User: The target is a TusA family sulfurtransferase from the Vibrio harveyi group: MGAWMELDTRGYPCPEPVAMTKVKLRHMNYGDSIVVINDTPSCIRDLQRLCTFLDHTLIAVEYNGPIARVTIRKGLEGEDY
The starting antibody Fv, numbered sequentially along each chain, is: VH: EVQLQQSGAELVRPGALVKLSCKASGFTFTSYNMHWVKQRPEQGLELIGWINTRSGETIYDPKFQDKASITADTSSNTAYLQLSSLTSEDTAVYYCARLDQYKLGYWGQGTTLTVSS VL: DIKMTQSPSSMSASLGESVTITCKASRDIYDDLSWYQQKPWKSPKTLIYYTDELDDGVPSRFSGSGSGQDYSLTISSLESDDTATYYCLQTRNDVKTFGSGTKLELK

The two are predicted to dock like this:
Amino acid sequence: MGAWMELDTRGYPCPEPVAMTKVKLRHMNYGDSIVVINDTPSCIRDLQRLCTFLDHTLIAVEYNGPIARVTIRKGLEGEDY
Amino acid sequence: EVQLQQSGAELVRPGALVKLSCKASGFTFTSYNMHWVKQRPEQGLELIGWINTRSGETIYDPKFQDKASITADTSSNTAYLQLSSLTSEDTAVYYCARLDQYKLGYWGQGTTLTVSS
Amino acid sequence: DIKMTQSPSSMSASLGESVTITCKASRDIYDDLSWYQQKPWKSPKTLIYYTDELDDGVPSRFSGSGSGQDYSLTISSLESDDTATYYCLQTRNDVKTFGSGTKLELK
Repeated sequence: MGAWMELDTRGYPCPEPVAMTKVKLRHMNYGDSIVVINDTPSCIRDLQRLCTFLDHTLIAVEYNGPIARVTIRKGLEGEDY
Repeated sequence: EVQLQQSGAELVRPGALVKLSCKASGFTFTSYNMHWVKQRPEQGLELIGWINTRSGETIYDPKFQDKASITADTSSNTAYLQLSSLTSEDTAVYYCARLDQYKLGYWGQGTTLTVSS
Repeated sequence: DIKMTQSPSSMSASLGESVTITCKASRDIYDDLSWYQQKPWKSPKTLIYYTDELDDGVPSRFSGSGSGQDYSLTISSLESDDTATYYCLQTRNDVKTFGSGTKLELK
């Protein structure tokens, strides 16, 4: 079970939320998770694509109204880190 | 137990090249980013750079980009700091440290480098 | 790059007093700040991470606060064992930077 952090990206125009998330992922250890908060549909989709492109695991996308909490785990699904 | 064991003290001449080591144990080496920190006598801490031990990707403070080279050997769980074109400005204690998301949580004991003519 | 301005550079204080050390970042670092203690001939030791989270084994008389660009470490009920140099570190950007340090001496 890895460590867990949160990143609020609301109020930033795309693609800024994706860039901010990439920086956080570089700092993170493999197996750790980040919850990225965003409320712009195109940014939310780009965050999901980021996981596939960088070989990270999309754990969940959870909505509360227009606000999404995108949970990303650094590293491949099923890997022990 | 997490341990970072650094190589012994070095006394070298100006213009030389040196390679310092930091051997990790007690954790999965390729899961953590490894950092190198410089501390000149009676001066503060400076972060030189860090490496993703799994991918080999490195990030350097621009001040050290032409001075330092960070590598990692996953077969020996060892990170390395190579310093080139040594001058008296390079006389310092060098630490390796493991980043734990928000903090440099584990530090090696430090390696003293003395550059003397 | 993010510059960290740490003050004071040195200070003296009496046993039992409280002291506050500050770090100011050249831009917002979104709570990505940690505090370290270093005693002579020793490696640095983590005190506080993520602005106000106390590291394991660190006495509760150490506390952190701040937001945006302005962060503080407070040491209450000073003990002689607190004689050390203290550093902040920002980890917001890929190029991480330490404050210049604060040397604390007990009278």
Where does it sit?

Advisor: It covers a helix bearing target K24, R26 and H27, the following loop with N29 and Y30, and nearby M5, Y12 and Y81. All structures and binding outcomes here are computed, not measured.

User: Could heavy-chain R54E with light-chain D94F cost the binder some grip?

Advisor: Yes, the predicted grip loosens greatly, leaving no reliable pose. R54 lies against target Y30 and Y81, while D94 forms a salt bridge with target R26 and a hydrogen bond with H27. Phenylalanine can make neither bond, though either mutation could be responsible.

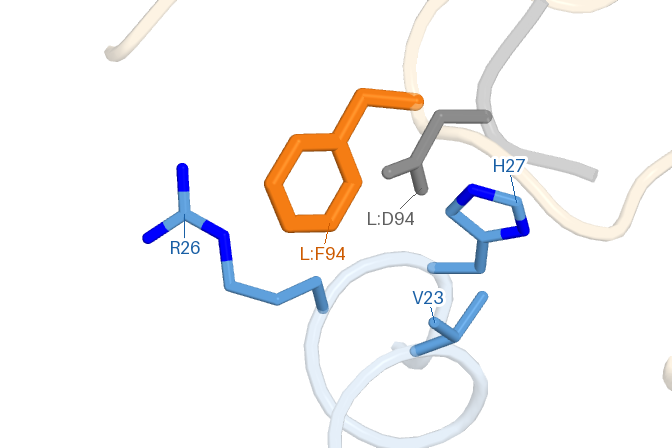
Light-chain D94F near target V23, R26 and H27, with the old side chain gray, the new orange and target residues blue. Each close-up shows one of several predicted models, with close polar atoms joined by dashes; the text goes by what most predictions agree on, which may be fewer bonds.

User: Does heavy-chain Y32F with light-chain D94E make it stickier?

Advisor: No, it is predicted to be far less sticky, with no dependable pose. Y32, which rests on target N29, loses only a hydroxyl. Glutamate keeps the charge facing target R26, so its extra length may matter.

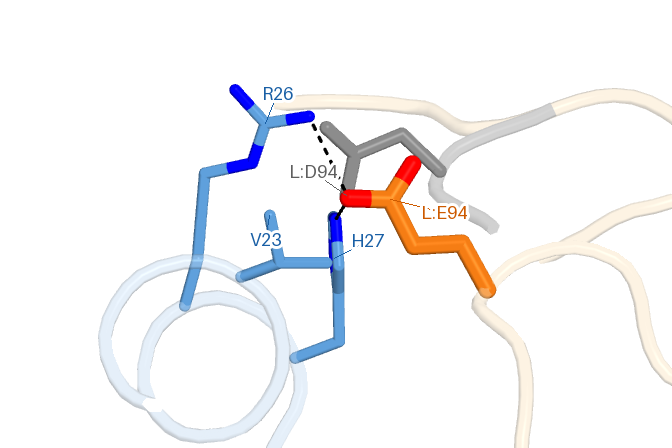
Light-chain D94E near target V23, R26 and H27.

User: Rate heavy-chain Y32E/R54K as a modification to binding.

Advisor: Very harmful, most likely, and the model cannot place the antibody confidently. Both mutations remove flat groups, a ring against target N29 and a guanidinium against target Y30 and Y81, which may cost packing.

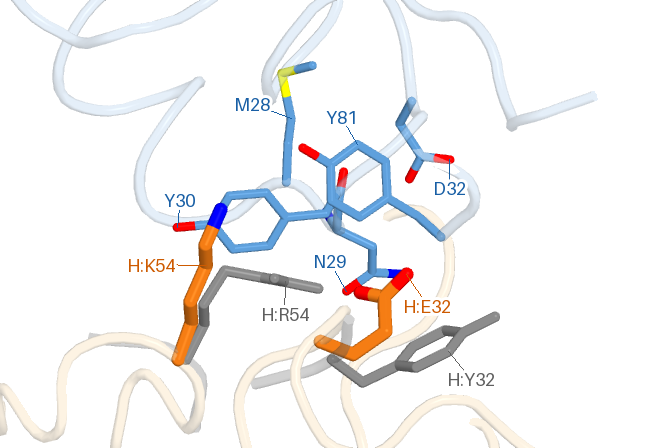
Heavy-chain Y32E/R54K laid onto the earlier pose, near target N29, Y30 and Y81.

User: If we introduce heavy-chain Y102W with light-chain D32Y, should we expect improvement?

Advisor: No, expect a steep decline and an uncertain pose. Tryptophan adds bulk where Y102 meets target M5, and tyrosine cannot keep light-chain D32's salt bridge with target K24. Either could hurt.

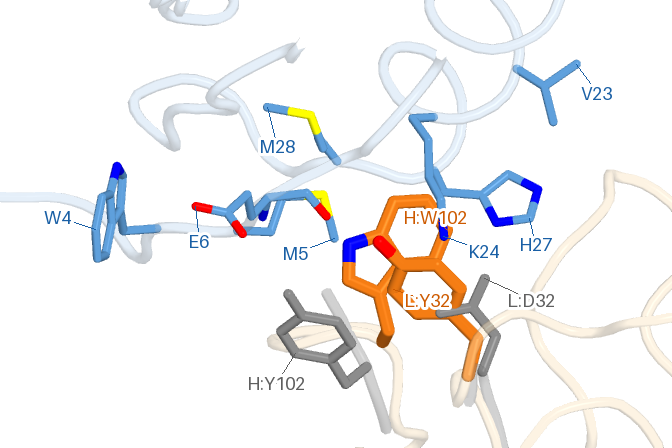
Heavy-chain Y102W and light-chain D32Y laid onto the earlier pose, near target M5 and K24.

User: Does heavy-chain T28R with light-chain D94Q bind less well than the working design?

Advisor: Yes, far less well in the prediction, without a credible pose. T28 only grazes target Y81, so the likelier cause is losing the negative charge opposite target R26.

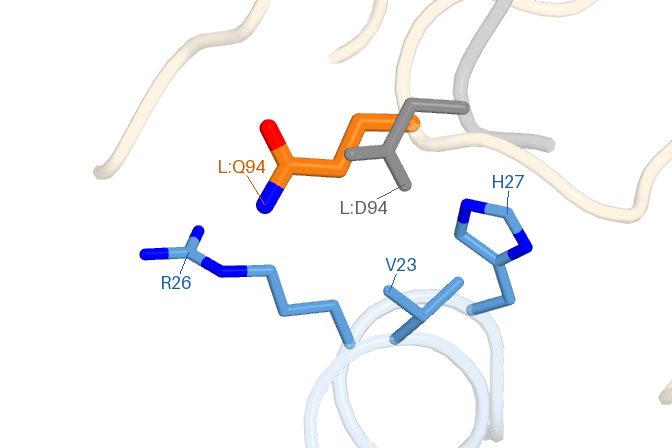
Light-chain D94Q near target V23, R26 and H27.

User: Should heavy-chain T28W/L99I be considered a downgrade?

Advisor: No, it is a predicted lateral move, and is not kept. Tryptophan settles against target Y81, but isoleucine loses L99's packing on target H27 and backbone bond to N29. Heavy-chain D100 bonds to that asparagine instead, while light-chain D94 loses its bond to target H27. Gains and losses may cancel.

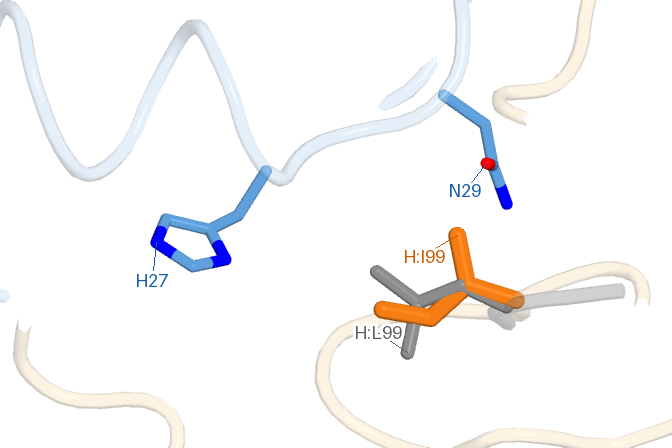
Heavy-chain L99I near target H27 and N29.

User: Could light-chain Y30D/D94N weaken the grip?

Advisor: Yes, the modelled grip loosens sharply, and no pose is convincing. Aspartate replaces the tyrosine that hydrogen-bonds to target Y12, and asparagine keeps D94's size without its charge. All four D94 replacements fare badly, suggesting target R26 favors aspartate, though none comes alone.

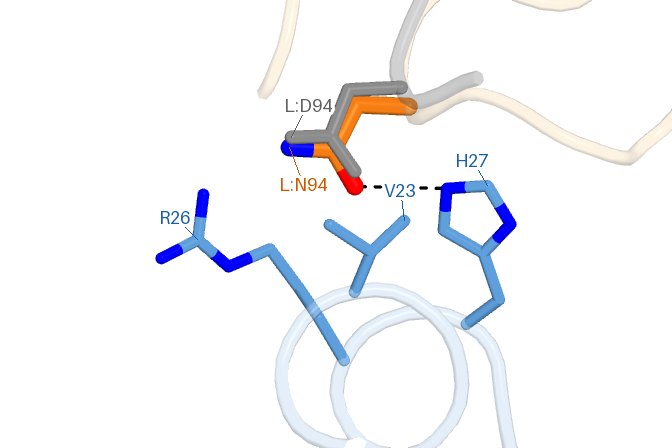
Light-chain D94N near target V23, R26 and H27.

User: Does heavy-chain T30P/S31N make the binder stickier?

Advisor: Yes, much stickier by prediction, and it becomes the working design. N31 keeps serine's backbone bond to target Y30 and contact with Y81, and adds packing against that Y30. Proline, like threonine, only brushes the target but may stiffen the loop. Light-chain Y30 also gains packing on target Y12, although heavy-chain L99 and light-chain D94 each lose a hydrogen bond.

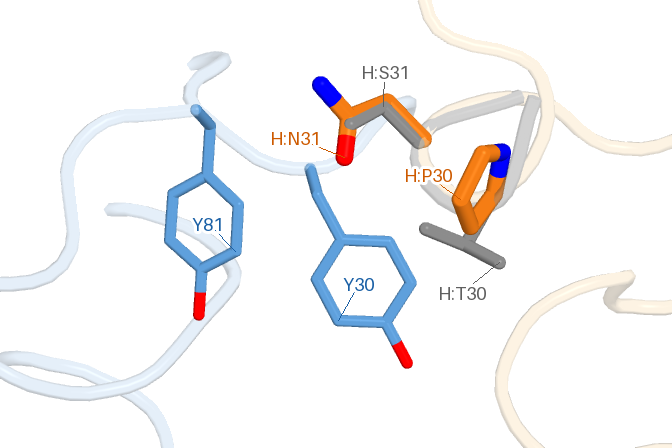
Heavy-chain T30P/S31N near target Y30 and Y81.

User: How would you rate heavy-chain N31S/Y102V?

Advisor: Harmful, most likely, so it is dropped. Serine keeps the backbone bond but no longer packs against target Y30 or Y81, and valine loses touch with target M5. Both smaller side chains plausibly cover too little surface.

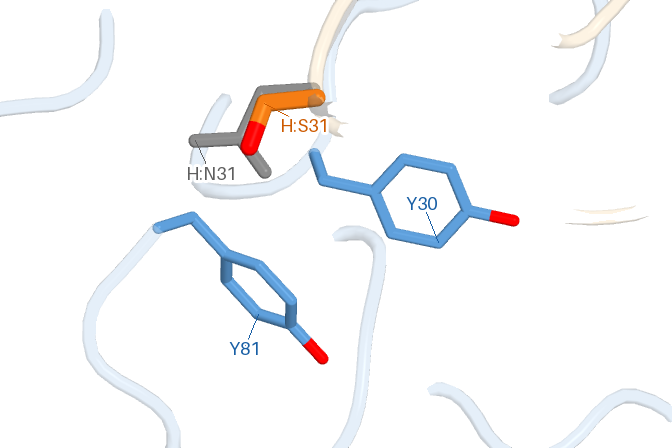
Heavy-chain N31S near target Y30 and Y81.

User: Should we expect heavy-chain W50N with light-chain T91H to improve things?

Advisor: No, expect a large decline, with the antibody in a different pose. W50's broad ring lies against target R26 and H27, whereas asparagine merely skims target F53. The backbone bond from light-chain position 91 moves from target H27 to K22. The ring may help anchor the original pose.

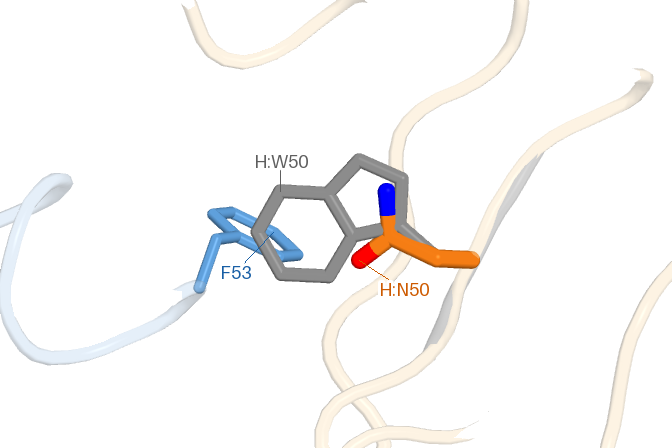
Heavy-chain W50N near target F53, with the old binder laid onto the new pose.

User: Does heavy-chain N33I/R54F bind less well than the working design?

Advisor: Yes, much less well as modelled, with no trustworthy pose. Isoleucine's side chain cannot replace N33's hydrogen bonding to the target backbone around R26. Phenylalanine offers target Y30 and Y81 a flat face but lacks arginine's charge and reach. Their effects cannot be separated.

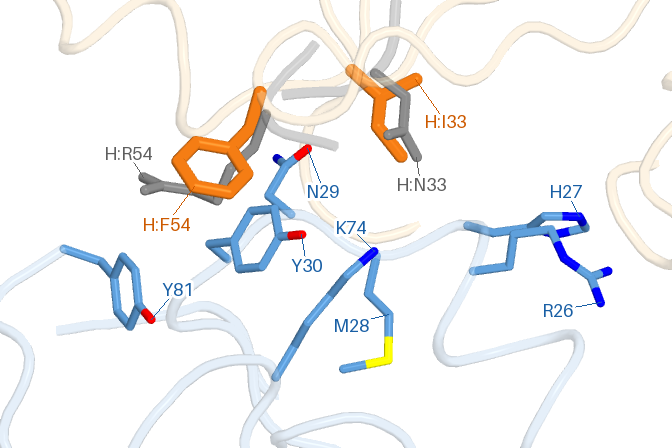
Heavy-chain N33I/R54F near target R26, H27, Y30 and Y81.

User: Is heavy-chain L99F/Y102L a downgrade?

Advisor: No, it is a predicted upgrade and becomes the working design. The partners stay the same, with position 99 against target H27 and 102 against target M5. An aromatic ring may suit histidine, and leucine the greasy methionine, but the contacts do not show which helps.

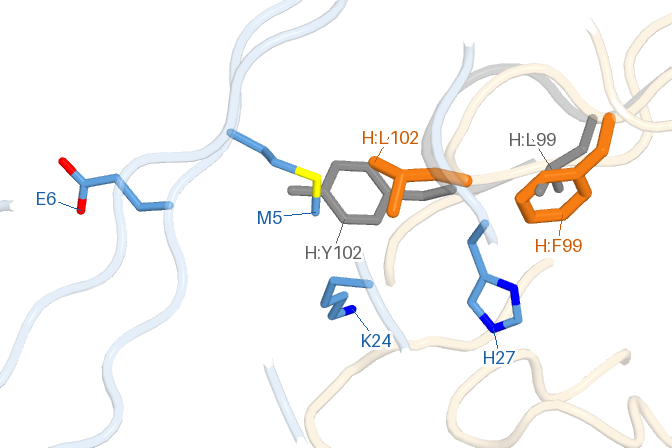
Heavy-chain L99F/Y102L near target M5 and H27.

User: Could heavy-chain Q101M/L102V cost some grip?

Advisor: No, the predicted grip stays about as before, and the pair is set aside. Glutamine touches only target M5, while methionine also reaches target W4, M28 and D32. Valine again loses target M5, perhaps offsetting that gain.

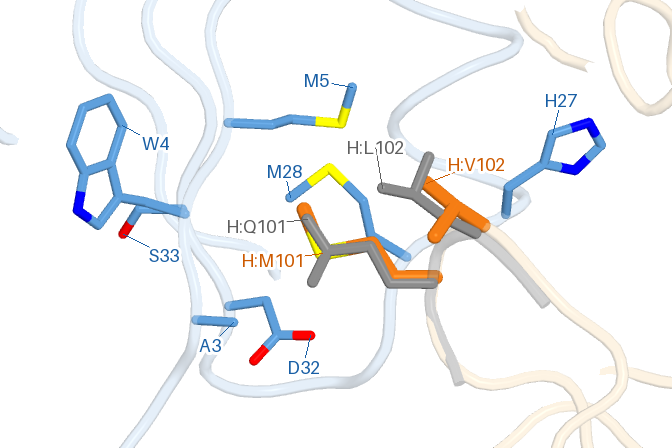
Heavy-chain Q101M/L102V near target W4, M5, M28 and D32.

User: Does light-chain R92V/K96R make it stickier?

Advisor: No, about equally sticky in the model, so neither is kept. Valine removes a positive charge near target K24, and R96 keeps lysine's bond to target H27 while adding packing. Light-chain D94 regains its bond to that histidine, but light-chain T91 and N93 lose theirs and heavy-chain Q101 leaves target M5, possibly evening things out.

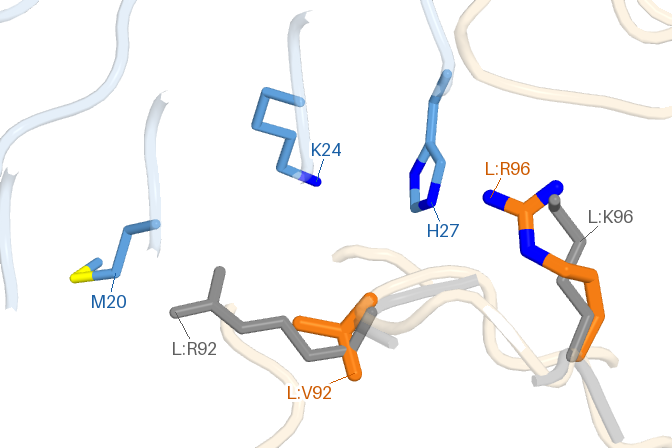
Light-chain R92V/K96R near target K24 and H27.

User: Rate light-chain Y30G/Y50R.

Advisor: Beneficial, most likely, and it becomes the working design. Glycine gives up the bond and packing with target Y12, and position 50 has no steady contact before or after. Heavy-chain D100 gains a bond to target N29 but nears the like-charged target D32, and heavy-chain Q101 leaves target M5. These contacts do not readily explain the gain.

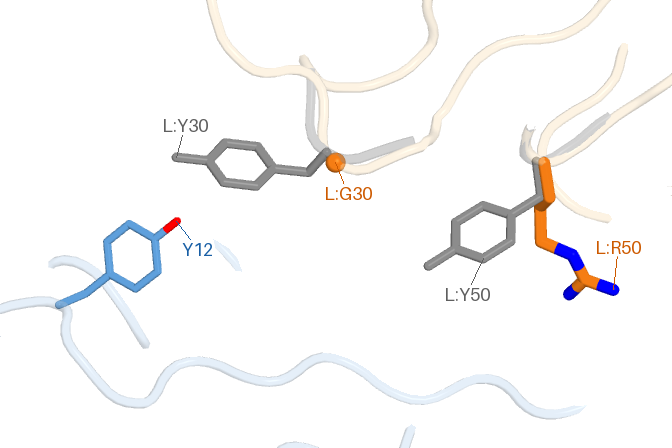
Light-chain Y30G/Y50R with target Y12.

User: If we introduce heavy-chain F99L/D100H, should the binder improve?

Advisor: No, expect no meaningful change, and the working design stands. Histidine keeps the bond to target N29 and replaces the repulsion from target D32 with a hydrogen bond. Leucine still meets target H27, but losing the ring may cancel any benefit.

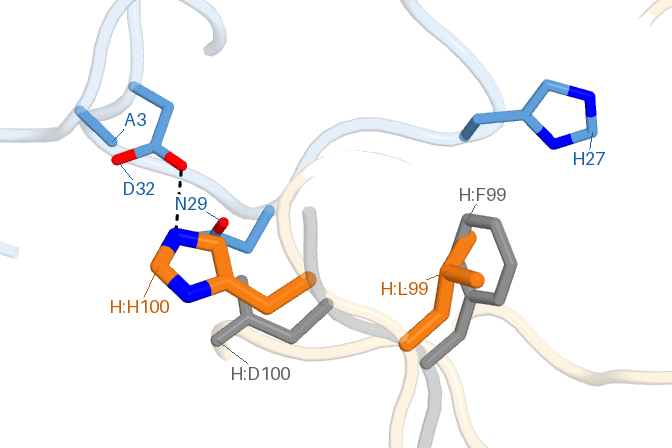
Heavy-chain F99L/D100H near target H27, N29 and D32.

User: Does heavy-chain Y32H/F99K bind less well than the working design?

Advisor: Yes, it is predicted to bind far less well, despite new bonds. H32 adds a hydrogen bond to target N29, K99 still packs on target H27 and bonds to its backbone and to N29, and heavy-chain R54 pairs with target E79. However, heavy-chain D100 loses target N29. Burying lysine's charge where a hydrophobic side chain sits may cost more than the bonds repay.

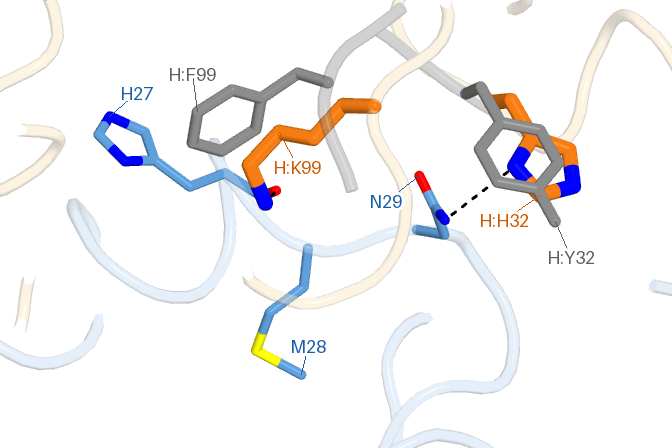
Heavy-chain Y32H/F99K near target H27, M28 and N29.

User: Which design is best overall?

Advisor: The one carrying heavy-chain T30P/S31N/L99F/Y102L and light-chain Y30G/Y50R, which has a confidently modelled interface and is predicted to bind far better than the start: VH: EVQLQQSGAELVRPGALVKLSCKASGFTFPNYNMHWVKQRPEQGLELIGWINTRSGETIYDPKFQDKASITADTSSNTAYLQLSSLTSEDTAVYYCARFDQLKLGYWGQGTTLTVSS VL: DIKMTQSPSSMSASLGESVTITCKASRDIGDDLSWYQQKPWKSPKTLIYRTDELDDGVPSRFSGSGSGQDYSLTISSLESDDTATYYCLQTRNDVKTFGSGTKLELK

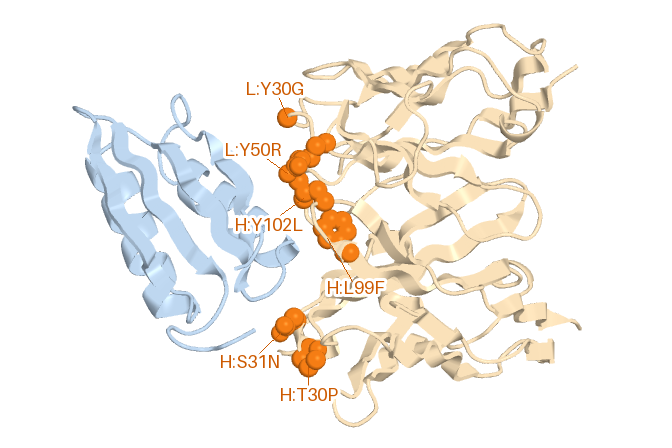
The final complex, with the target pale blue, the binder pale orange and side chains that differ from the start as orange spheres.

User: What does this target want from a binder?

Advisor: The predictions favor surrounding target H27 with large hydrophobic side chains, heavy-chain W50 and F99, and hydrogen bonds from light-chain N93 and K96. They favor aspartates at light-chain 94 and 32, facing target R26 and K24, and heavy-chain N33 bonding to the target backbone. Along target N29, Y30 and Y81, they favor heavy-chain Y32, N52 and R54, with P30 and N31 together. Contact with target Y12 and M5 appears dispensable.

Because mutations come in pairs, individual preferences remain inferences. The predictions argue against replacing light-chain D94 or heavy-chain R54, shrinking heavy-chain W50, or placing lysine at heavy-chain 99.